# Shaping a minibinder for a Prevotella KWG protein

This site asks a binder to cover aromatic and aliphatic side chains interspersed with acidic groups and exposed loop backbone. Burying the former is generally favorable, while burying the latter costs energy unless new hydrogen bonds replace those made with water.

The target was KWG Leptospira, from Prevotella, possibly a single domain of the protein: MEQKHIKTNILRKYFALSLISIALFFTNCAHTDSRLFVAEKNNLYGYVNAKGDTVVACKYLCSYTDTIVRIGFVGDNSGKIRCIDNKGNMLFYVFNFDNGPDYPSEGYFRIMDSNELFGFADTRGNVVIKPQYKFANPFKDGKAKVTNTGQKITADTISESHWHWASNNWFFISHKGKKLLSK

The starting design was a 63-residue minibinder: MFGKSANRYYVKNYFELSEKFFELSKKLEKDPGNKELQKQYIYTGIDIKNTIKRLERGDIWAR

Computed backbone of the complex, before any changes:
Amino acid sequence: MEQKHIKTNILRKYFALSLISIALFFTNCAHTDSRLFVAEKNNLYGYVNAKGDTVVACKYLCSYTDTIVRIGFVGDNSGKIRCIDNKGNMLFYVFNFDNGPDYPSEGYFRIMDSNELFGFADTRGNVVIKPQYKFANPFKDGKAKVTNTGQKITADTISESHWHWASNNWFFISHKGKKLLSK
Amino acid sequence: MFGKSANRYYVKNYFELSEKFFELSKKLEKDPGNKELQKQYIYTGIDIKNTIKRLERGDIWAR
Repeated sequence: MEQKHIKTNILRKYFALSLISIALFFTNCAHTDSRLFVAEKNNLYGYVNAKGDTVVACKYLCSYTDTIVRIGFVGDNSGKIRCIDNKGNMLFYVFNFDNGPDYPSEGYFRIMDSNELFGFADTRGNVVIKPQYKFANPFKDGKAKVTNTGQKITADTISESHWHWASNNWFFISHKGKKLLSK
Repeated sequence: MFGKSANRYYVKNYFELSEKFFELSKKLEKDPGNKELQKQYIYTGIDIKNTIKRLERGDIWAR
């Protein structure tokens, strides 16, 4: 009888501690909404938070992302695509592929720094291969073809939107950015 | 992620490219051997095709 009463009290203590831990977890999660929502003024784009406070002034020429959960894409006034986070911070430039932000391939998309060097980020906006290559192809079959040399070859003299990268020194890298032996 | 502003951007871009394509066709009627106009016409057509692909795929992903 006394041994059964002690076991019953111990179980109630563990049940109460478990409920408190679950409640604290859910309460902490429920107090945070870090999403940003696109706003427009005079055909320029910015972002407001859930309270309606301006986080990013309406200064971008276009928005590719209506609701920023973690990252979003915008077009700046120089014609470049920027990735911004849910605090409005600029993370990096994004390669413009087929008139828009680069698509992820194998979970990574091509990013650029202010010197137009290529790297890769994951879909959460983490830089996994810092910008360092003059040009990079997307990942395919576990590798990406990249180069530290070469130049842009444009298809005509009026349009700079149609071009390819020409180089004599391509090599492959892994998803971790390790140089692979090329044949 | 679904977005109205991305659709608006690509719809606007489609109409602008279509207008450019039409004006290039008119210029080519007057100067059909012009190689530079021929290139602009072909690449404007490619840009329209790529814009349609963006519209068909929906919004650009982001999280």

All complexes here were modeled, and every binding outcome was predicted from those models, with nothing measured. Each mutant was built on and compared with the reference, meaning the best design up to that point. Replaced residues always belong to the binder.

## The two helices and the target's loops

The first mutant, S5→Y with Y43→F, was predicted to be tolerated, leaving the reference unchanged. In helix 1, S5 had hydrogen-bonded to the target's S63 and D66, whereas tyrosine found no lasting partner. In helix 2, F43 kept the packing against target A155 and H162 and added D156, but lost a backbone hydrogen bond to H162. The binder's R54 also lost its bond to target G100. Apparently these bonds were dispensable or their loss was offset.

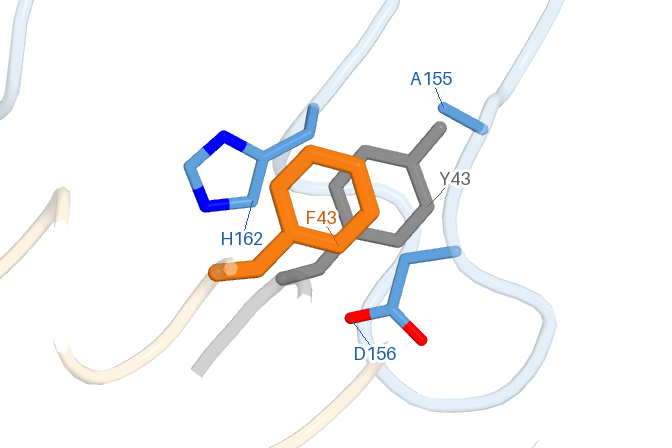
Y43→F beside target A155, D156 and H162, with the old side chain in gray, the new one in orange and target residues in blue. The close-ups each come from a single predicted structure, whose polar contacts are dashed; the text goes by what most predictions agree on, which may be fewer bonds.

Y9→T with R54→P was predicted to be damaging. Y9, in helix 1, had rested on target C62 and Y64 and hydrogen-bonded to N99. R54, in helix 2, had bonded to the target backbone at F97, G100 and P101 and to Y103. The mutant could not be placed reliably. Proline lacks arginine's donors and disrupts helices, though the smaller residue at position 9 may also have mattered.

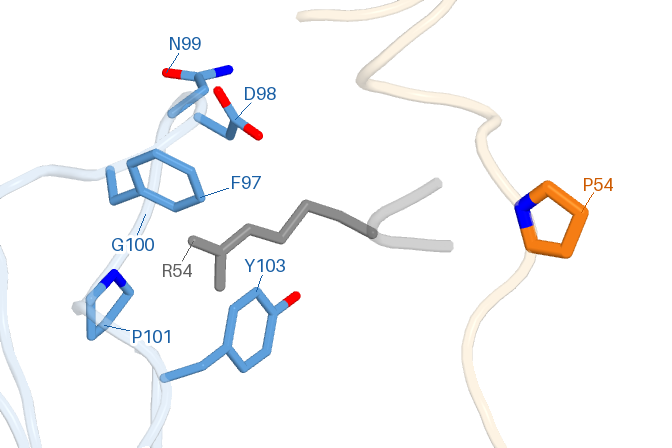
R54→P overlaid on the earlier pose, with target residues F97 to P101 and Y103.

R8→T with N50→D came out as tolerated in the prediction and was not kept. Position 8 in helix 1 traded a salt bridge with target E40 for a hydrogen bond to D66. Position 50 in helix 2 still touched target D98, now acid against acid. The binder shifted and its D47 gained a hydrogen bond to target N99, which may have compensated.

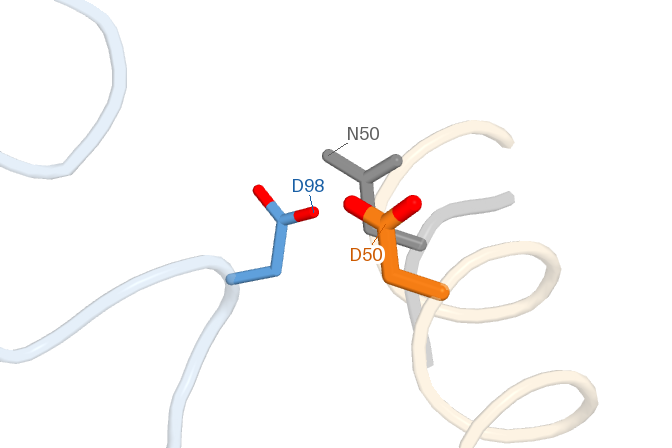
N50→D next to target D98.

Combining E36→L, R54→F and R57→M in helix 2 was predicted to be damaging, and the model gave no dependable arrangement. E36 had hydrogen-bonded to target T157 and touched I158, while R57 had lain against Y103. Leucine removed a like charge near target D156, but none of the new side chains could supply the hydrogen bonds of E36 or R54, a plausible cost.

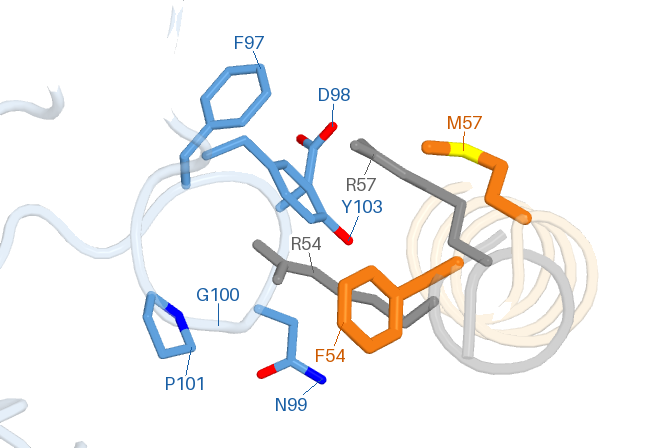
R54→F and R57→M overlaid on the earlier pose, with target F97 to P101 and Y103.

## Helix 1 along Y64 and D66

The single replacement A6→Y was predicted to be advantageous and became the reference. Alanine had already touched target Y64. Tyrosine kept that contact, and its backbone gained a hydrogen bond to target D66. The larger ring probably covered Y64 better and helped seat the start of the helix.

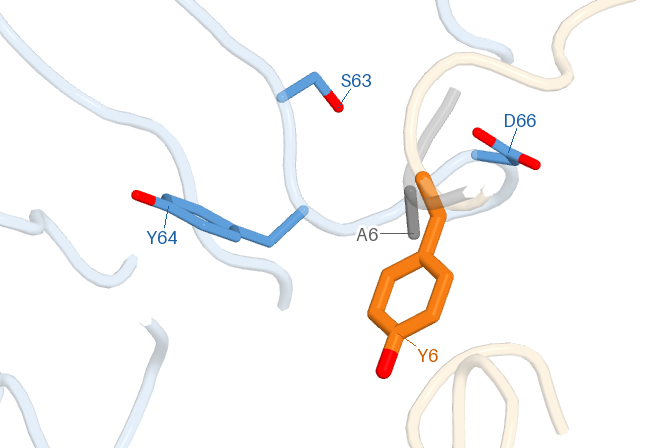
A6→Y with target S63, Y64 and D66.

For K4→E alone, the predicted effect was damaging. K4 had only grazed target D66 in the reference, yet the mutant had no trustworthy placement. Repulsion between the acids was possible, but such a slight original contact explained little.

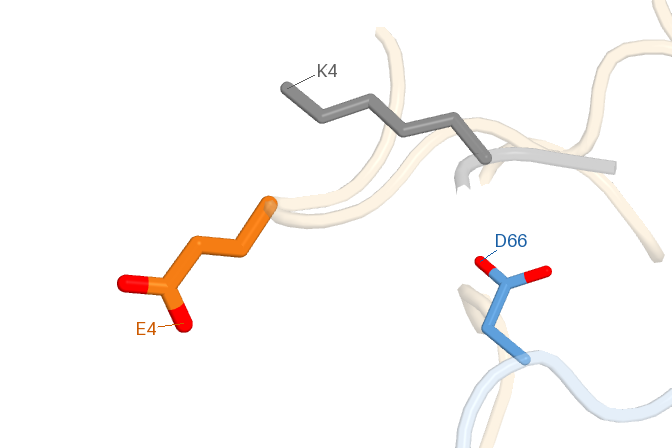
K4→E overlaid on the earlier pose, near target D66.

Y9→L with N13→M proved advantageous in the prediction, and both were carried forward. Leucine kept the packing on target C62 and Y64 while giving up tyrosine's contact and hydrogen bond with N99. One turn along, methionine lay against target N99, which asparagine had scarcely reached. The pair seemed to share out the surface as nonpolar packing, although neither could be credited separately.

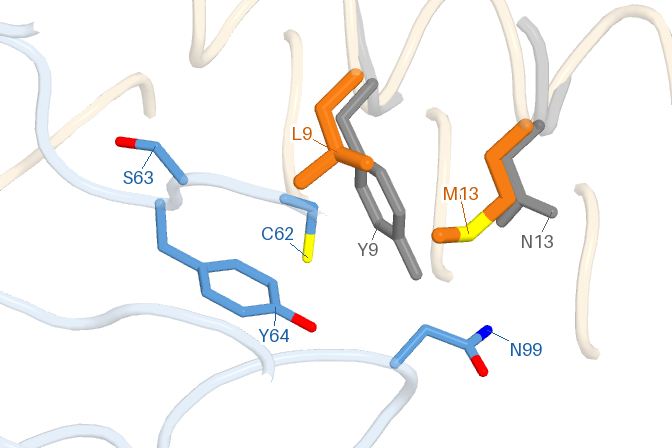
Y9→L and N13→M with target C62, S63, Y64 and N99.

## Helix 2 and the loop from A155 to H162

E36→D, D47→A and R57→H together were predicted to be severely damaging. E36 had hydrogen-bonded to both the side chain and backbone of target T157, D47 had bonded to H162, and R57 had packed on Y103. No convincing complex emerged. All three replacements shortened the side chain, so lost reach was a reasonable suspicion.

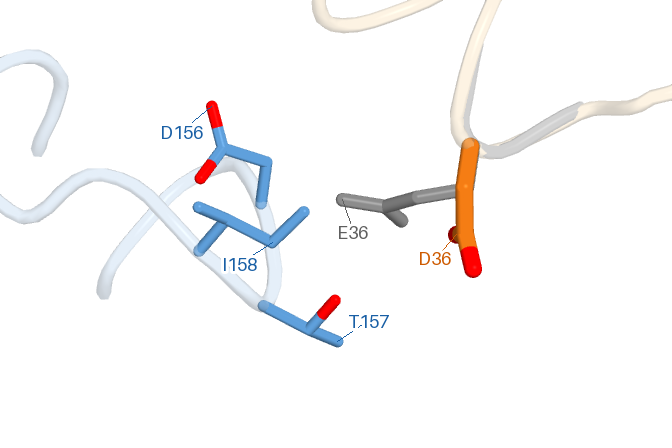
E36→D overlaid on the earlier pose, with target D156, T157 and I158.

The prediction for L9→S, E36→F and D47→S was also strongly damaging, with the binder's position left uncertain. Serine offered little to replace leucine's packing on target C62 and Y64. Phenylalanine could not make glutamate's bonds to target T157, and S47 lacked the carboxylate that had faced H162. Any of these losses could have contributed.

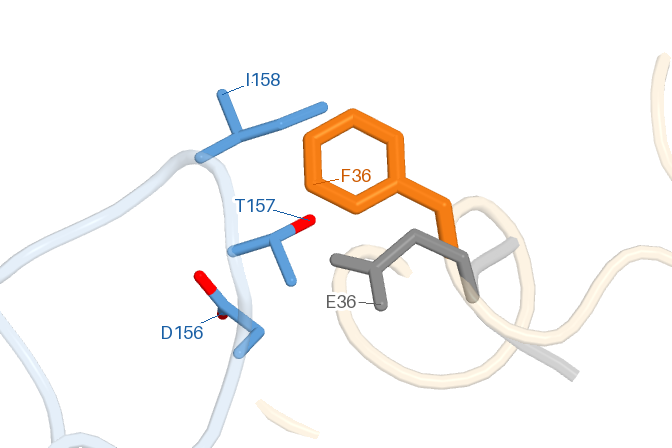
E36→F overlaid on the earlier pose, with target D156, T157 and I158.

## Polar contacts across both helices

R8→I, K39→V and R54→F made a mutant predicted to be highly damaging. In the reference, R8 had paired with target E40 and hydrogen-bonded to Y45, K39 in helix 2 had bonded to the backbone of A155, and R54 had engaged the backbone at F97, G100 and P101. The mutant found no reliable fit. Stripping these basic side chains presumably left acceptors unsatisfied and weakened attraction to an acidic surface.

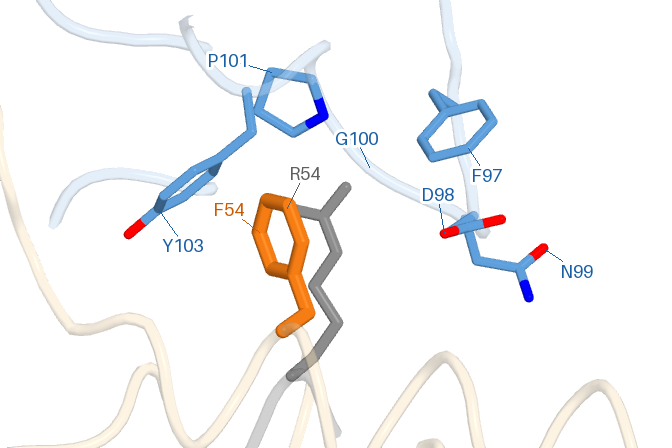
R54→F with target F97 to P101 and Y103.

On its own, S5→V was predicted to be very damaging. Serine had touched target V38 and hydrogen-bonded to D66 through both its side chain and backbone, while valine held no consistent contact. The binder's Y6 lost its hold on target Y64 and D66, and its I60 left Y103, although its N7 gained a bond to D66. This suggested a wider reseating of the binder, beyond the loss of a hydroxyl.

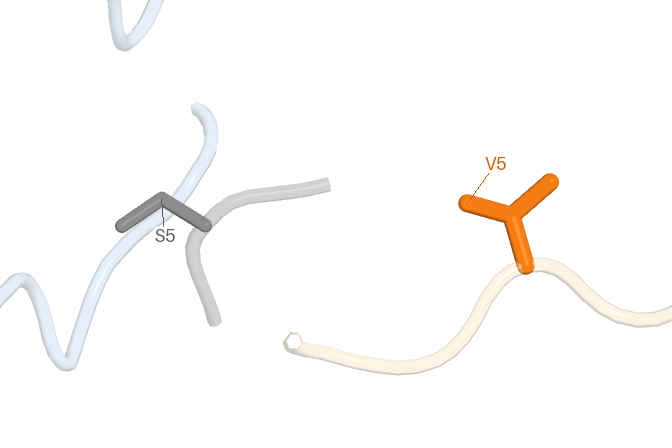
S5→V with the old binder overlaid on the new pose, and no target residue close enough to draw.

A heavily damaging prediction followed for S5→M, M13→L and K39→N. The reference had used these positions to bond to target D66, pack on N99 and reach the backbone of A155, respectively. Methionine has no hydroxyl, and the other two replacements were shorter, but without a credible modeled complex the cause stayed unresolved.

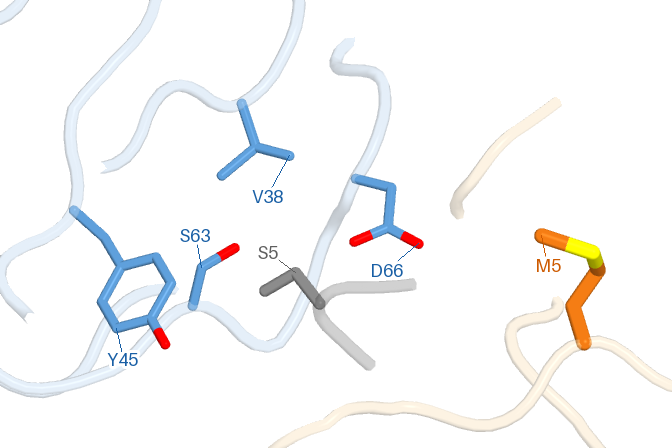
S5→M overlaid on the earlier pose, with target V38, Y45, S63 and D66.

R8→H with R54→K was predicted to be severely damaging and gave no settled binding mode. Histidine is shorter and mostly neutral, a poor substitute opposite target E40 and Y45. Lysine kept the charge at position 54 but lacked the flat guanidinium group that can bridge several backbone carbonyls. Charge alone may have been insufficient there, though position 8 confounded the comparison.

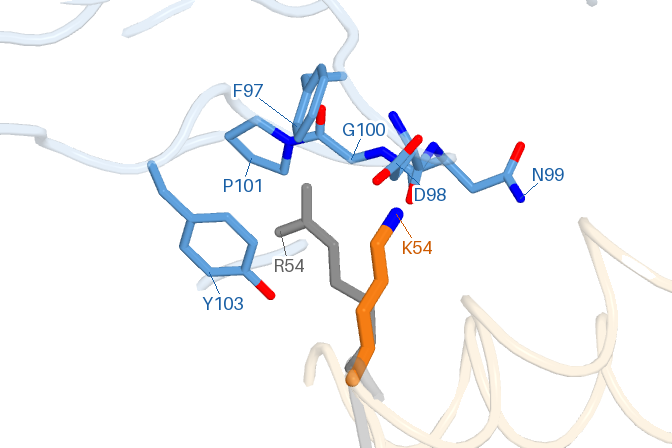
R54→K overlaid on the earlier pose, with target F97 to P101 and Y103.

D47→N with R57→H was likewise predicted to be strongly damaging. N47 lost aspartate's hydrogen bond to target H162 and only brushed N99, S161 and H162. H57 scarcely reached target Y103, and the binder's K39 lost its bond to A155. Helix 2 appeared to have loosened at several points.

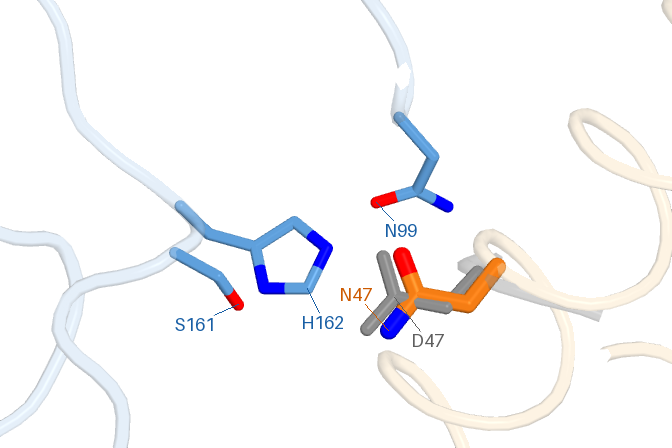
D47→N with target N99, S161 and H162.

## The start of helix 1, near V38 and Y45

K4→E, S5→V and E16→S together were predicted to be advantageous, and all were kept. Where K4 had only grazed target D66, E4 hydrogen-bonded to it through its backbone. V5 lost serine's side-chain bond but kept the backbone bond to target D66 and packed against V38, Y45 and D66. Position 16, farther along helix 1, had no persistent target contact before or after.

K4→E and S5→V had each been damaging in single-replacement predictions, so their effects evidently depended on context. E16→S may have offset the added negative charge, but no mutant tested it alone, and the contacts did not explain the reversal.

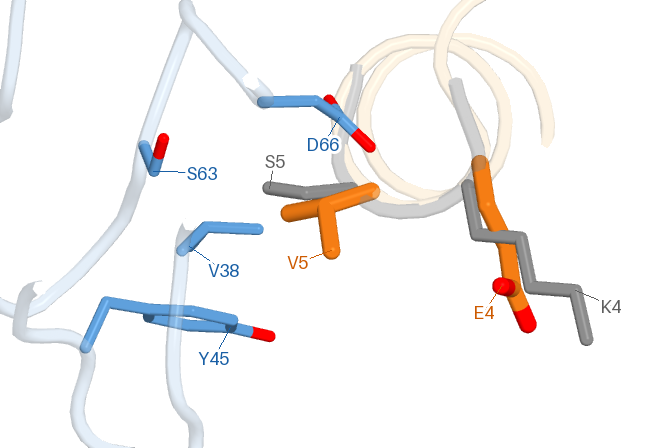
S5→V and K4→E with target V38, Y45, S63 and D66.

## The complete interface

That mutant was the best overall: MFGEVYNRLYVKMYFSLSEKFFELSKKLEKDPGNKELQKQYIYTGIDIKNTIKRLERGDIWAR

It carried K4→E, S5→V, A6→Y, Y9→L, N13→M and E16→S, all in helix 1. It was predicted to be far better than the starting design, with a confidently modeled interface.

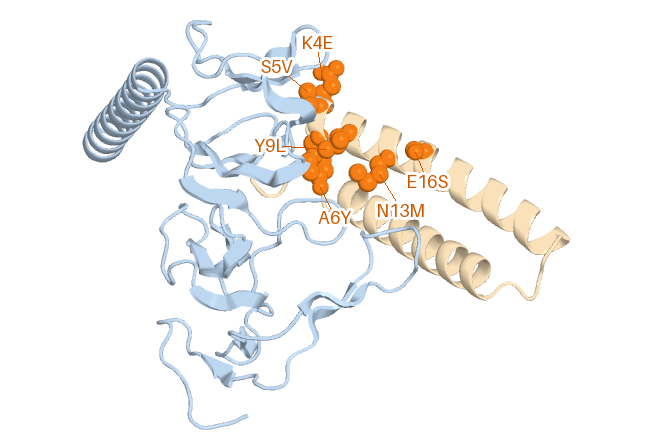
The final complex, with the target in pale blue, the binder in pale orange and side chains that differ from the start as orange spheres.

## What the predictions favored

On helix 1, the predictions favored nonpolar coverage: the binder's Y6, L9 and Y10 against target Y64, and M13 against N99. Backbone hydrogen bonds from binder positions 4 to 6 met target D66. Valine at position 5 suited target V38 and Y45, but was favored only alongside E4 and S16. The binder's R8 paired with target E40, although threonine was tolerated together with N50→D.

On helix 2, the predictions favored the original polar side chains: E36 for target T157, D47 for H162, R54 for the backbone around F97 to P101, and R57 against Y103. Either tyrosine or phenylalanine served at position 43, against target A155 and H162. Beyond the helix, the binder's W61 covered target I71, F73, P104, F109 and T123, though no replacement tested its importance.

The changes to avoid were combinations that shortened or removed side chains at binder positions 36, 39, 47, 54 and 57, or made them nonpolar. Even conservative swaps there appeared only in mutants predicted to be damaging, although none of these positions was changed alone.